Minibinder design against a bacterial DUF5615 domain-containing protein

Target sequence: MKFKIDENLPIEVAKLLQQVGYDAATVYEQNLAGTADQNIAVVCQTEERIVVTLDMDFADIRAYPPAEYPGIIVMRLKRQDKLHVMNIVNRWIKALPESTVAGQLWIVDERQIRIRGAT

Starting binder: QLNRGDWEIIPFSGPPPPLPASIYLELLKAGDGAELAAAYGDDPIARRLLDELEAARTDEERRAAARRFDERLAERARRQ

This is the structural model for those sequences.
């Protein structure tokens, strides 16, 4: 599994994924300001990377049909401070070894993962 | 609306697992020491172990400090 971490997340999210053995990169290497959502989506398709974001626009299955993507993980959190975000990322990382993620939309909150697009 | 019947649910259970010690080191390097101090403000053992992790100069020292820090976080998690 390979990941792309959206600009609205701490860069330490990529480091946490790397620590557990995944290929993870941030969008900071690619000047994507101003049109980030659609440009990030194209980059993730091209690079075969799961997009990880706080932006609920990625949860719109008409705009981003899950079947067309390597995976979409949207975190819908009540708090977005760095340590809180990192703790929630650490929770859903535990589900990755038993998951495909490809062609799926994951909506993550403080209590659960909701998954759509499983065949 | 995401409440259709074709969603699978994976609930989170139990206390949150601790982050790896290497990630706490990255947070310290990024200047998040005040946030970490606030999170561990009433645990002087955990704070001292973070200082030891940051101060480690060899791989052996770093692994030893990381092991002690992970053990402390596991102990805290059992009490929560």
């Amino acid at each position: 599994m390979k990941f792309k971490i959206d600009e609205n997340l701490p860069i330490e999210v990529a480091k946490l994924l790397q620590q557990v053995g995944y290929d993870a990169a941030t969008v900071y290497e690619q000047n994507l300001a101003g049109t980030a959502d659609q440009n990030i989506a194209v980059v993730c398709q091209t690079e075969e990377r799961i997009v990880v974001t706080l932006d609920m626009d990625f949860a719109d299955i008409r705009a981003y049909p899950p079947a067309e993507y390597p995976g979409i993980i949207v975190m819908r959190l009540k708090r977005q401070d760095k340590l809180h975000v990192m703790n929630i990322v650490n929770r859903w990382i535990k589900a990755l070894p038993e998951s495909t993620v490809a062609g799926q939309l994951w909506i993550v909150d403080e209590r659960q993962i909701r998954i759509r697009g499983a065949t | 609306q995401l409440n259709r019947g074709d969603w699978e649910i994976i609930p989170f259970s139990g206390p949150p697992p601790p982050l790896p010690a290497s990630i706490y080191l990255e947070l310290l390097k990024a200047g998040d020491g005040a946030e970490l101090a606030a999170a561990y403000g009433d645990d002087p053992i955990a704070r001292r172990l973070l200082d030891e992790l940051e101060a480690a100069r060899t791989d052996e020292e770093r692994r030893a400090a990381a092991r002690r820090f992970d053990e402390r976080l596991a102990e805290r998690a059992r009490r929560q």

Nothing here was measured: all structures and effects on binding are model predictions.

Round 1. Probably, W7D+P16Y+Y24I leaves the binder holding the target about as tightly. W7 lies across target I107, R114, I115 and R116, whereas D7 forms salt bridges with the two arginines, perhaps offsetting the lost hydrophobic contact. Y16 extends from target R91 to N87 and I88, and position 24 loses a marginal contact. The starting design remains the current lead.

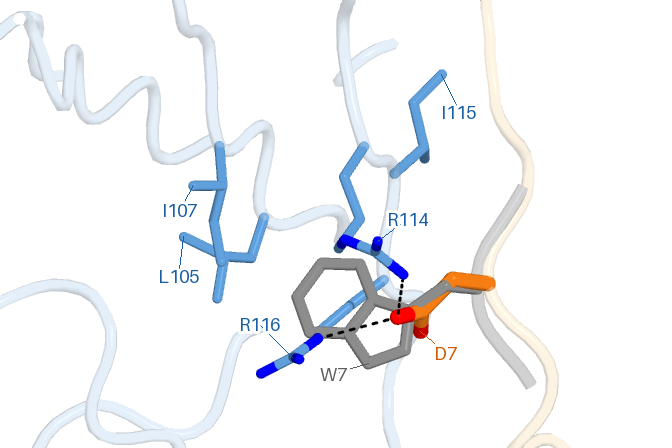
W7D near target I107, R114, I115 and R116, with the old side chain gray, the new one orange and target residues blue. These views use one predicted model apiece and draw its polar contacts as dashes; the text goes by what most predictions agree on, which may be fewer bonds.

Round 2. Bottom line on S13H: predicted binding is essentially unaffected. Serine and histidine both only graze target R91 from this loop position, so the larger side chain appears to add nothing. The edit is dropped.

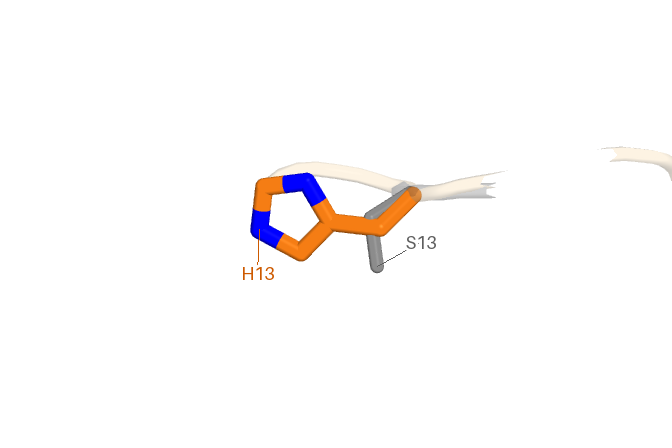
S13H, with no target residue close enough to draw.

Round 3. The binder receives P11I+L19S+Y24E, and the predicted outcome is a steep decline, with no reliable placement on the target. P11 and Y24 have only marginal contacts, but L19 rests against target M86 and N90. Losing that hydrophobic contact to a small polar serine is a plausible cause, though it is not isolated.

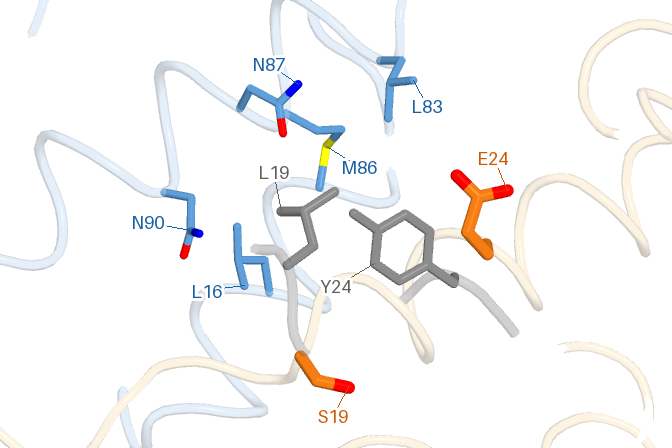
L19S and Y24E overlaid on the lead's pose, near target L16, L83, M86, N87 and N90.

Round 4. The G5E+I23M+D32Q variant roughly keeps the predicted binding strength of the current lead. The flexible M23 retains target K15 and L16 and also reaches E12 and M86. Q32 gives up the salt bridge to target K82 but escapes the like charge of target E12, while E5 stays off the interface. Gains and losses may cancel, and nothing is kept.

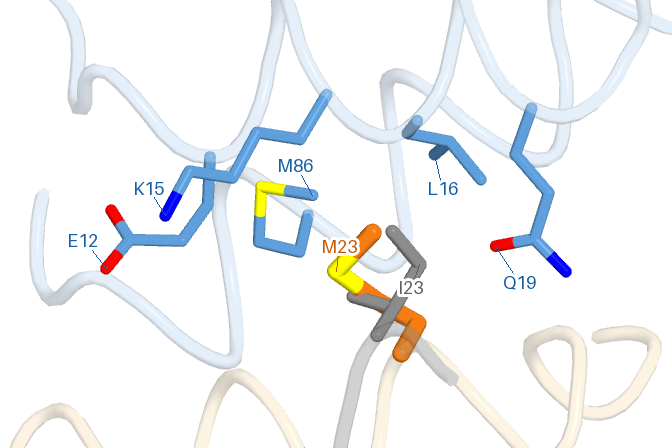
I23M among target E12, K15, L16, Q19 and M86.

Round 5. W7Y+P11A+L19W probably leaves the binder attached far less tightly, and the model cannot settle on a complex. The edits shrink the ring lying on target I107 and R114 through R116, remove a rigid proline from the binder's strand, and add bulk beside target M86. Any could contribute.

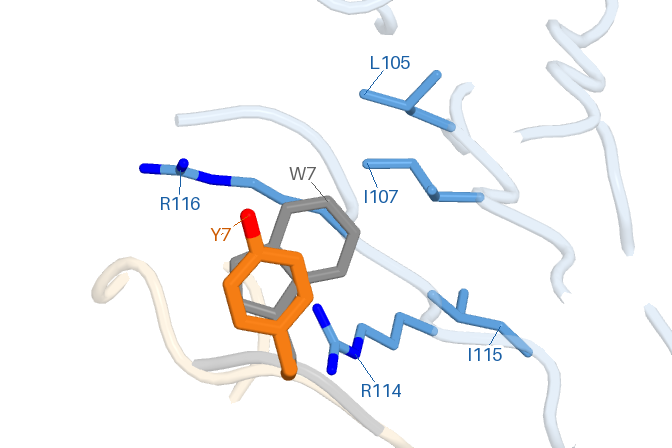
W7Y near target L105, I107, R114, I115 and R116.

Round 6. Bottom line on L27H+A30Y+E35D: much poorer predicted binding, without a dependable pose. In the lead, L27 sits against target E12 and K82, A30 brushes the same pair, and E35 hydrogen-bonds to the backbone of target L83. Two new rings might crowd this patch, but that is a guess.

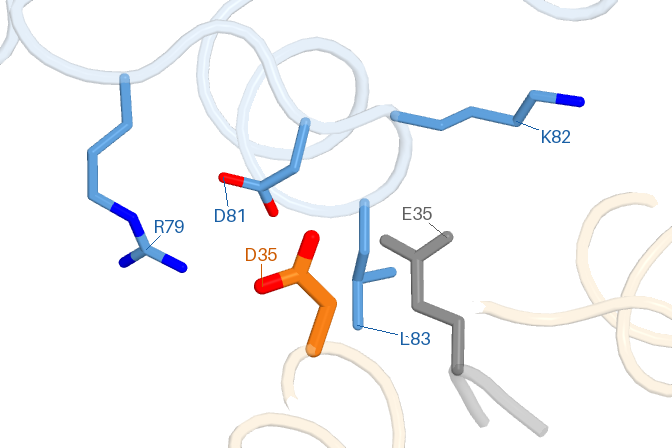
E35D overlaid on the lead's pose, near target R79, D81, K82 and L83.

Round 7. With L19I+I23N+L27Q, the computed outcome is a sharp decline, and the binder's position becomes uncertain. The original residues form a hydrophobic stripe along target E12, K15, L16, K82, M86 and N90. Making I23 and L27 polar while reshaping L19 plausibly undermines it.

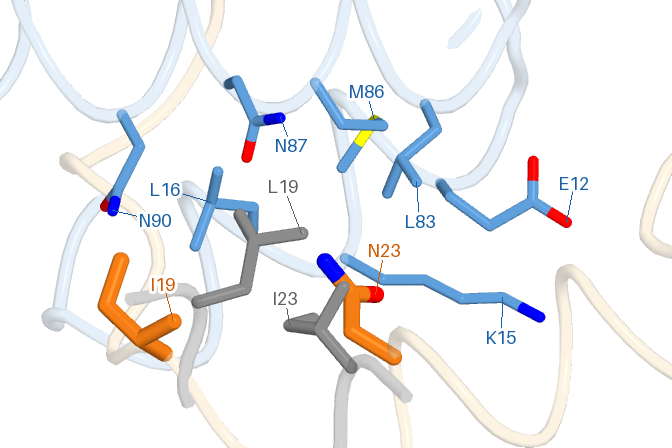
I23N and L19I overlaid on the lead's pose, near target E12, K15, L16, M86 and N90.

Round 8. The L2P+I10V+P17L variant is predicted to bind about as strongly as the current lead. V10 loses side-chain contact with target I113 and I115 but preserves the backbone pairing with I113. L17 loses target R91 while retaining K94 and the backbone bond to N90, and P2 is clear of the target. The surviving main-chain bonds may explain the tolerance. The lead stands.

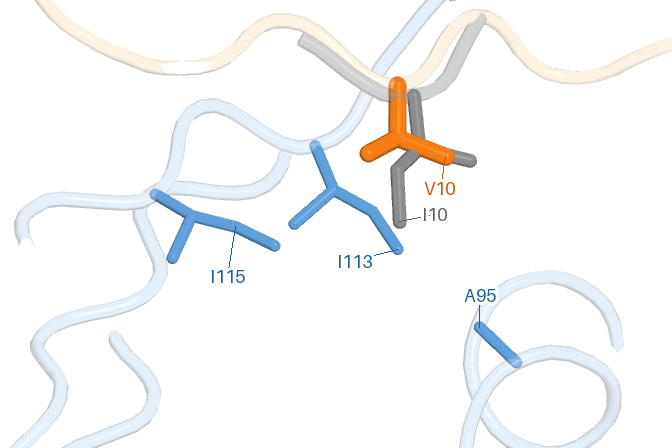
I10V beside target A95, I113 and I115.

Round 9. Probably, G5E+P16D+D70E makes the binder hold the target more tightly. Where P16 simply leans on target R91, D16 forms a salt bridge, and the backbones of binder S13 and P15 gain hydrogen bonds to that arginine. E5 and E70 make no lasting target contact, so P16D is the likeliest contributor, though untested alone. All three edits enter the current lead.

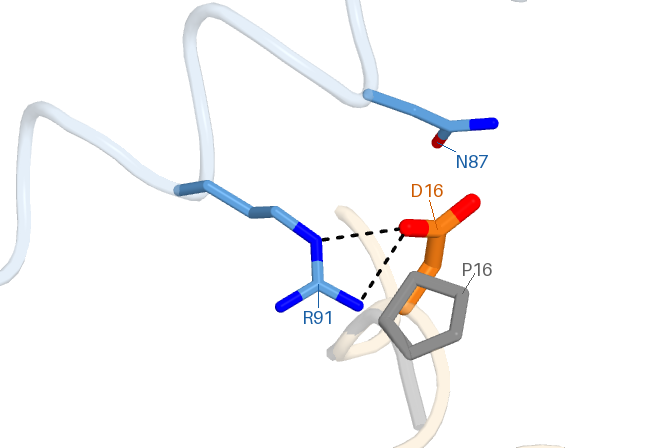
P16D beside target N87 and R91.

Round 10. Bottom line on S22E: improved predicted binding. In the binder's first helix, S22 hydrogen-bonds to target Q19, whereas the longer glutamate lies against it. Added contact, or glutamate's greater preference for helices, could account for the gain. S22E joins the current lead.

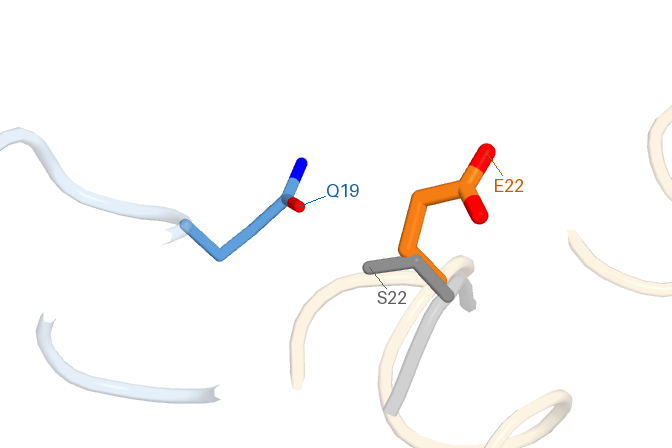
S22E beside target Q19.

Round 11. D6G+I9V+L36K is introduced, and the predicted outcome is a large decline. G6 loses light contacts with target R116 and G117, and V9 retains target Q112 but no longer reaches R114. K36 abandons the hydrophobic target L83, a poor partner for a charged side chain. Binder I10 also loses side-chain contact with target I113, so the damage may be spread across both strand and helix.

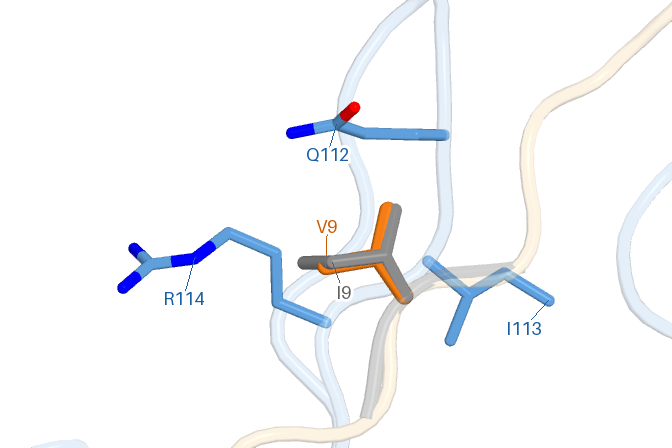
I9V near target Q112, I113 and R114.

Round 12. The E8Y+P17T+I23T variant loses predicted strength against the current lead. Y8 adds contact with target I115, and T17 gains hydrogen bonds to target N90 and K94 while leaving R91. T23 trades contact with target K15 and L16 for a hydrogen bond to Q19. The new polar bonds apparently fail to repay the lost nonpolar packing.

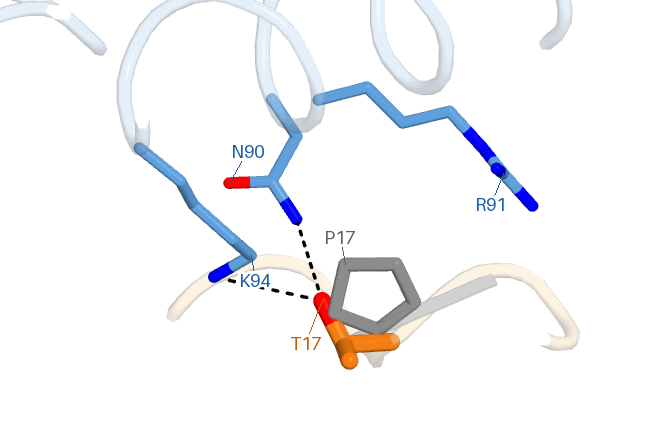
P17T near target N90, R91 and K94.

Round 13. A39Q probably leaves the binder gripping the target about as tightly. Glutamine rests against target L83, which alanine only skims, and binder L19 and E22 pick up interactions with target L16 and Q19, respectively. These additions bring no clear benefit, and the edit is set aside.

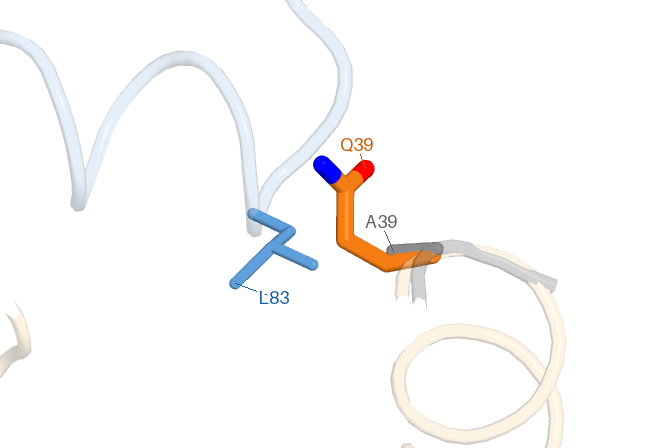
A39Q beside target L83.

Round 14. Bottom line on L19W+D32Q+A38R: poorer predicted binding. W19 spreads beyond target M86 and N90 to L16, L83 and N87, and hydrogen-bonds to the M86 backbone. However, Q32 loses the salt bridge to target K82, and binder E35 loses its bond to the target L83 backbone. R38 stays off the interface. Since D32Q was tolerated in round 4, the bulky tryptophan may be disturbing the fit.

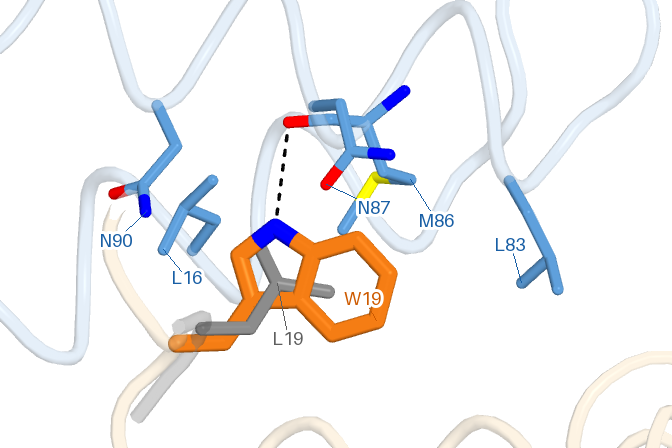
L19W among target L16, L83, M86, N87 and N90.

Round 15. The binder takes Q1Y+D6N+A39G, and the modelled outcome is a steep decline. Y1 loses a faint contact with target R62, N6 no longer brushes target R116 and G117, and G39 still skims target L83. Such small shifts explain little. Removing an acid near R116, or loosening a helix with glycine, might matter.

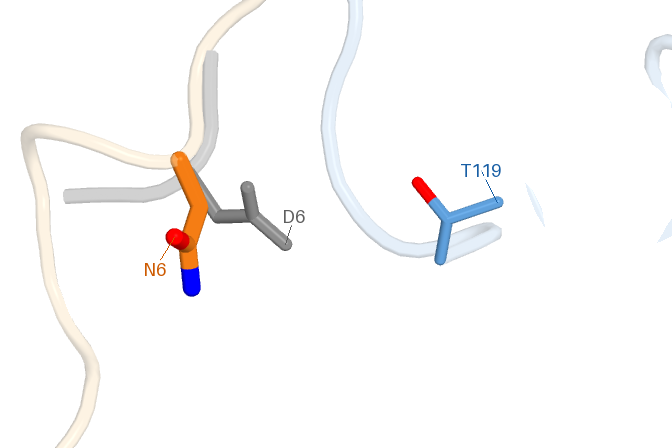
D6N near target T119.

Round 16. The E5S+I9V+E35N variant falls far below the current lead in predicted strength. S5 just reaches target R116, V9 again loses target R114, and N35 gives up the hydrogen bond and most of its contact with target L83. I9V also features in the large loss of round 11, which casts suspicion on it without isolating it.

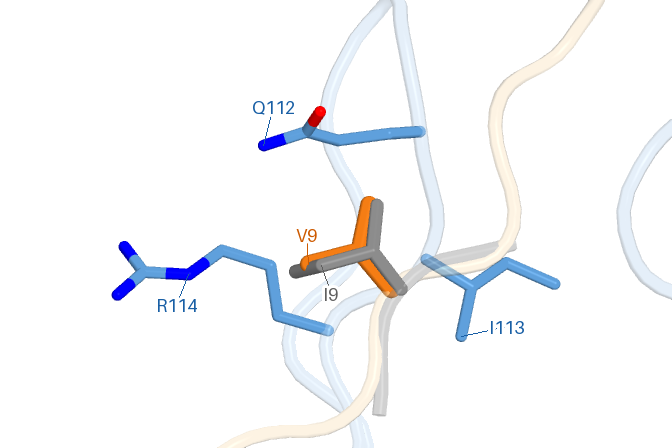
I9V beside target Q112, I113 and R114.

Round 17. Probably, R4M+E26I+E35D leaves binding about as tight. M4 finds target I61, and I26 still touches target K15 but without a salt bridge. The shorter D35 loses the bond to the target L83 backbone and also the proximity to acidic target D81. Neither lost interaction seems essential in this combination, and the lead is unchanged.

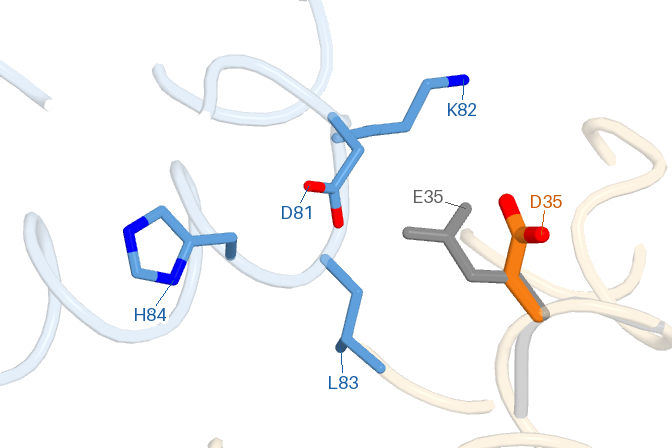
E35D near target D81, K82, L83 and H84.

Round 18. Bottom line on L19A+E35D+L36V: much poorer predicted binding, with no trustworthy arrangement of the complex. E35D was tolerated in round 17, which points toward the shortened leucines. They likely leave target M86, N90 and L83 poorly covered.

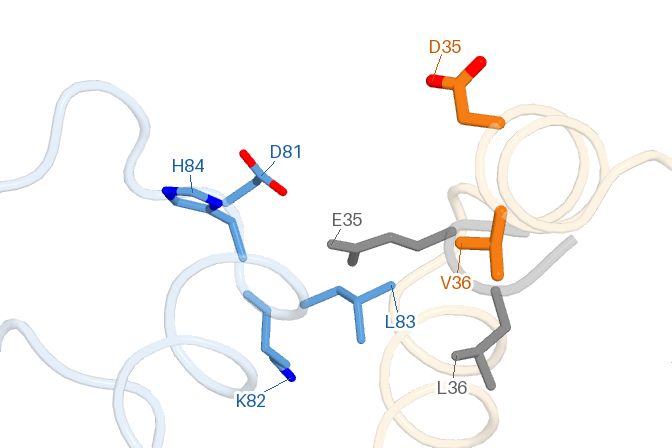
E35D and L36V overlaid on the lead's pose, near target D81, K82, L83 and H84.

Round 19. P15A+A39Q+D42S is applied, and the predicted outcome is an improvement. A15 makes a backbone hydrogen bond to target R91, which P15 only grazes in the current lead. Q39 rests on target L83, S42 is off the interface, and binder E35 loses both its bond to L83 and its proximity to target D81. A39Q alone was neutral, so a freer loop at position 15 may help, though D42S or the combination could be responsible. All three edits are kept.

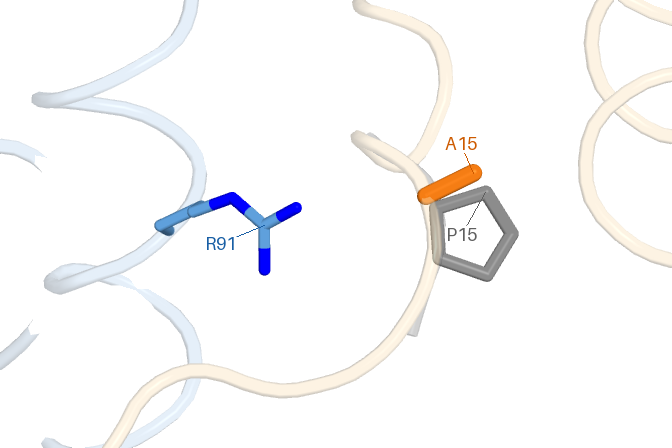
P15A beside target R91.

The round 19 design is the best overall and is predicted to bind far better than the start, with a confidently modelled interface. It carries G5E+P15A+P16D+S22E+A39Q+D42S+D70E.

Final binder: QLNREDWEIIPFSGADPPLPAEIYLELLKAGDGAELAAQYGSDPIARRLLDELEAARTDEERRAAARRFEERLAERARRQ

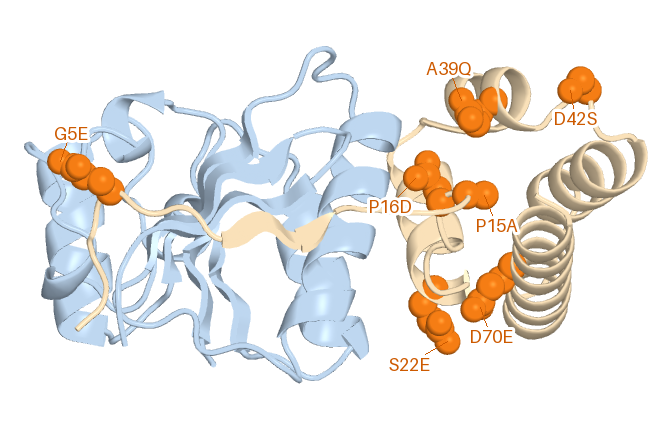
The final complex, with the target pale blue, the binder pale orange and side chains that differ from the start as orange spheres.

The predictions favor a binder that pairs its backbone with the target strand at R111, I113 and I115, using binder E8, I10 and F12. The aromatic F12, never varied, lies among target R91, W92, V108 and I113. Isoleucine appears preferable to valine at binder position 9, while position 7 can apparently be tryptophan or aspartate. Target R91 is best met by backbone hydrogen bonds from binder residues 13 to 15 and an acid at 16, and target N90 by the backbone of 17 and 18.

On the target's helices, the predictions favor leucine at binder positions 19, 27 and 36 and isoleucine or methionine at 23, covering target L16, K82, L83 and M86, with glutamate at 22 beside target Q19. The salt bridges from binder E26 and D32 look more negotiable. Edits to avoid include replacing L19 or D6, shortening I9, and putting polar residues at 23, 27 or 36, although each was seen only alongside other edits.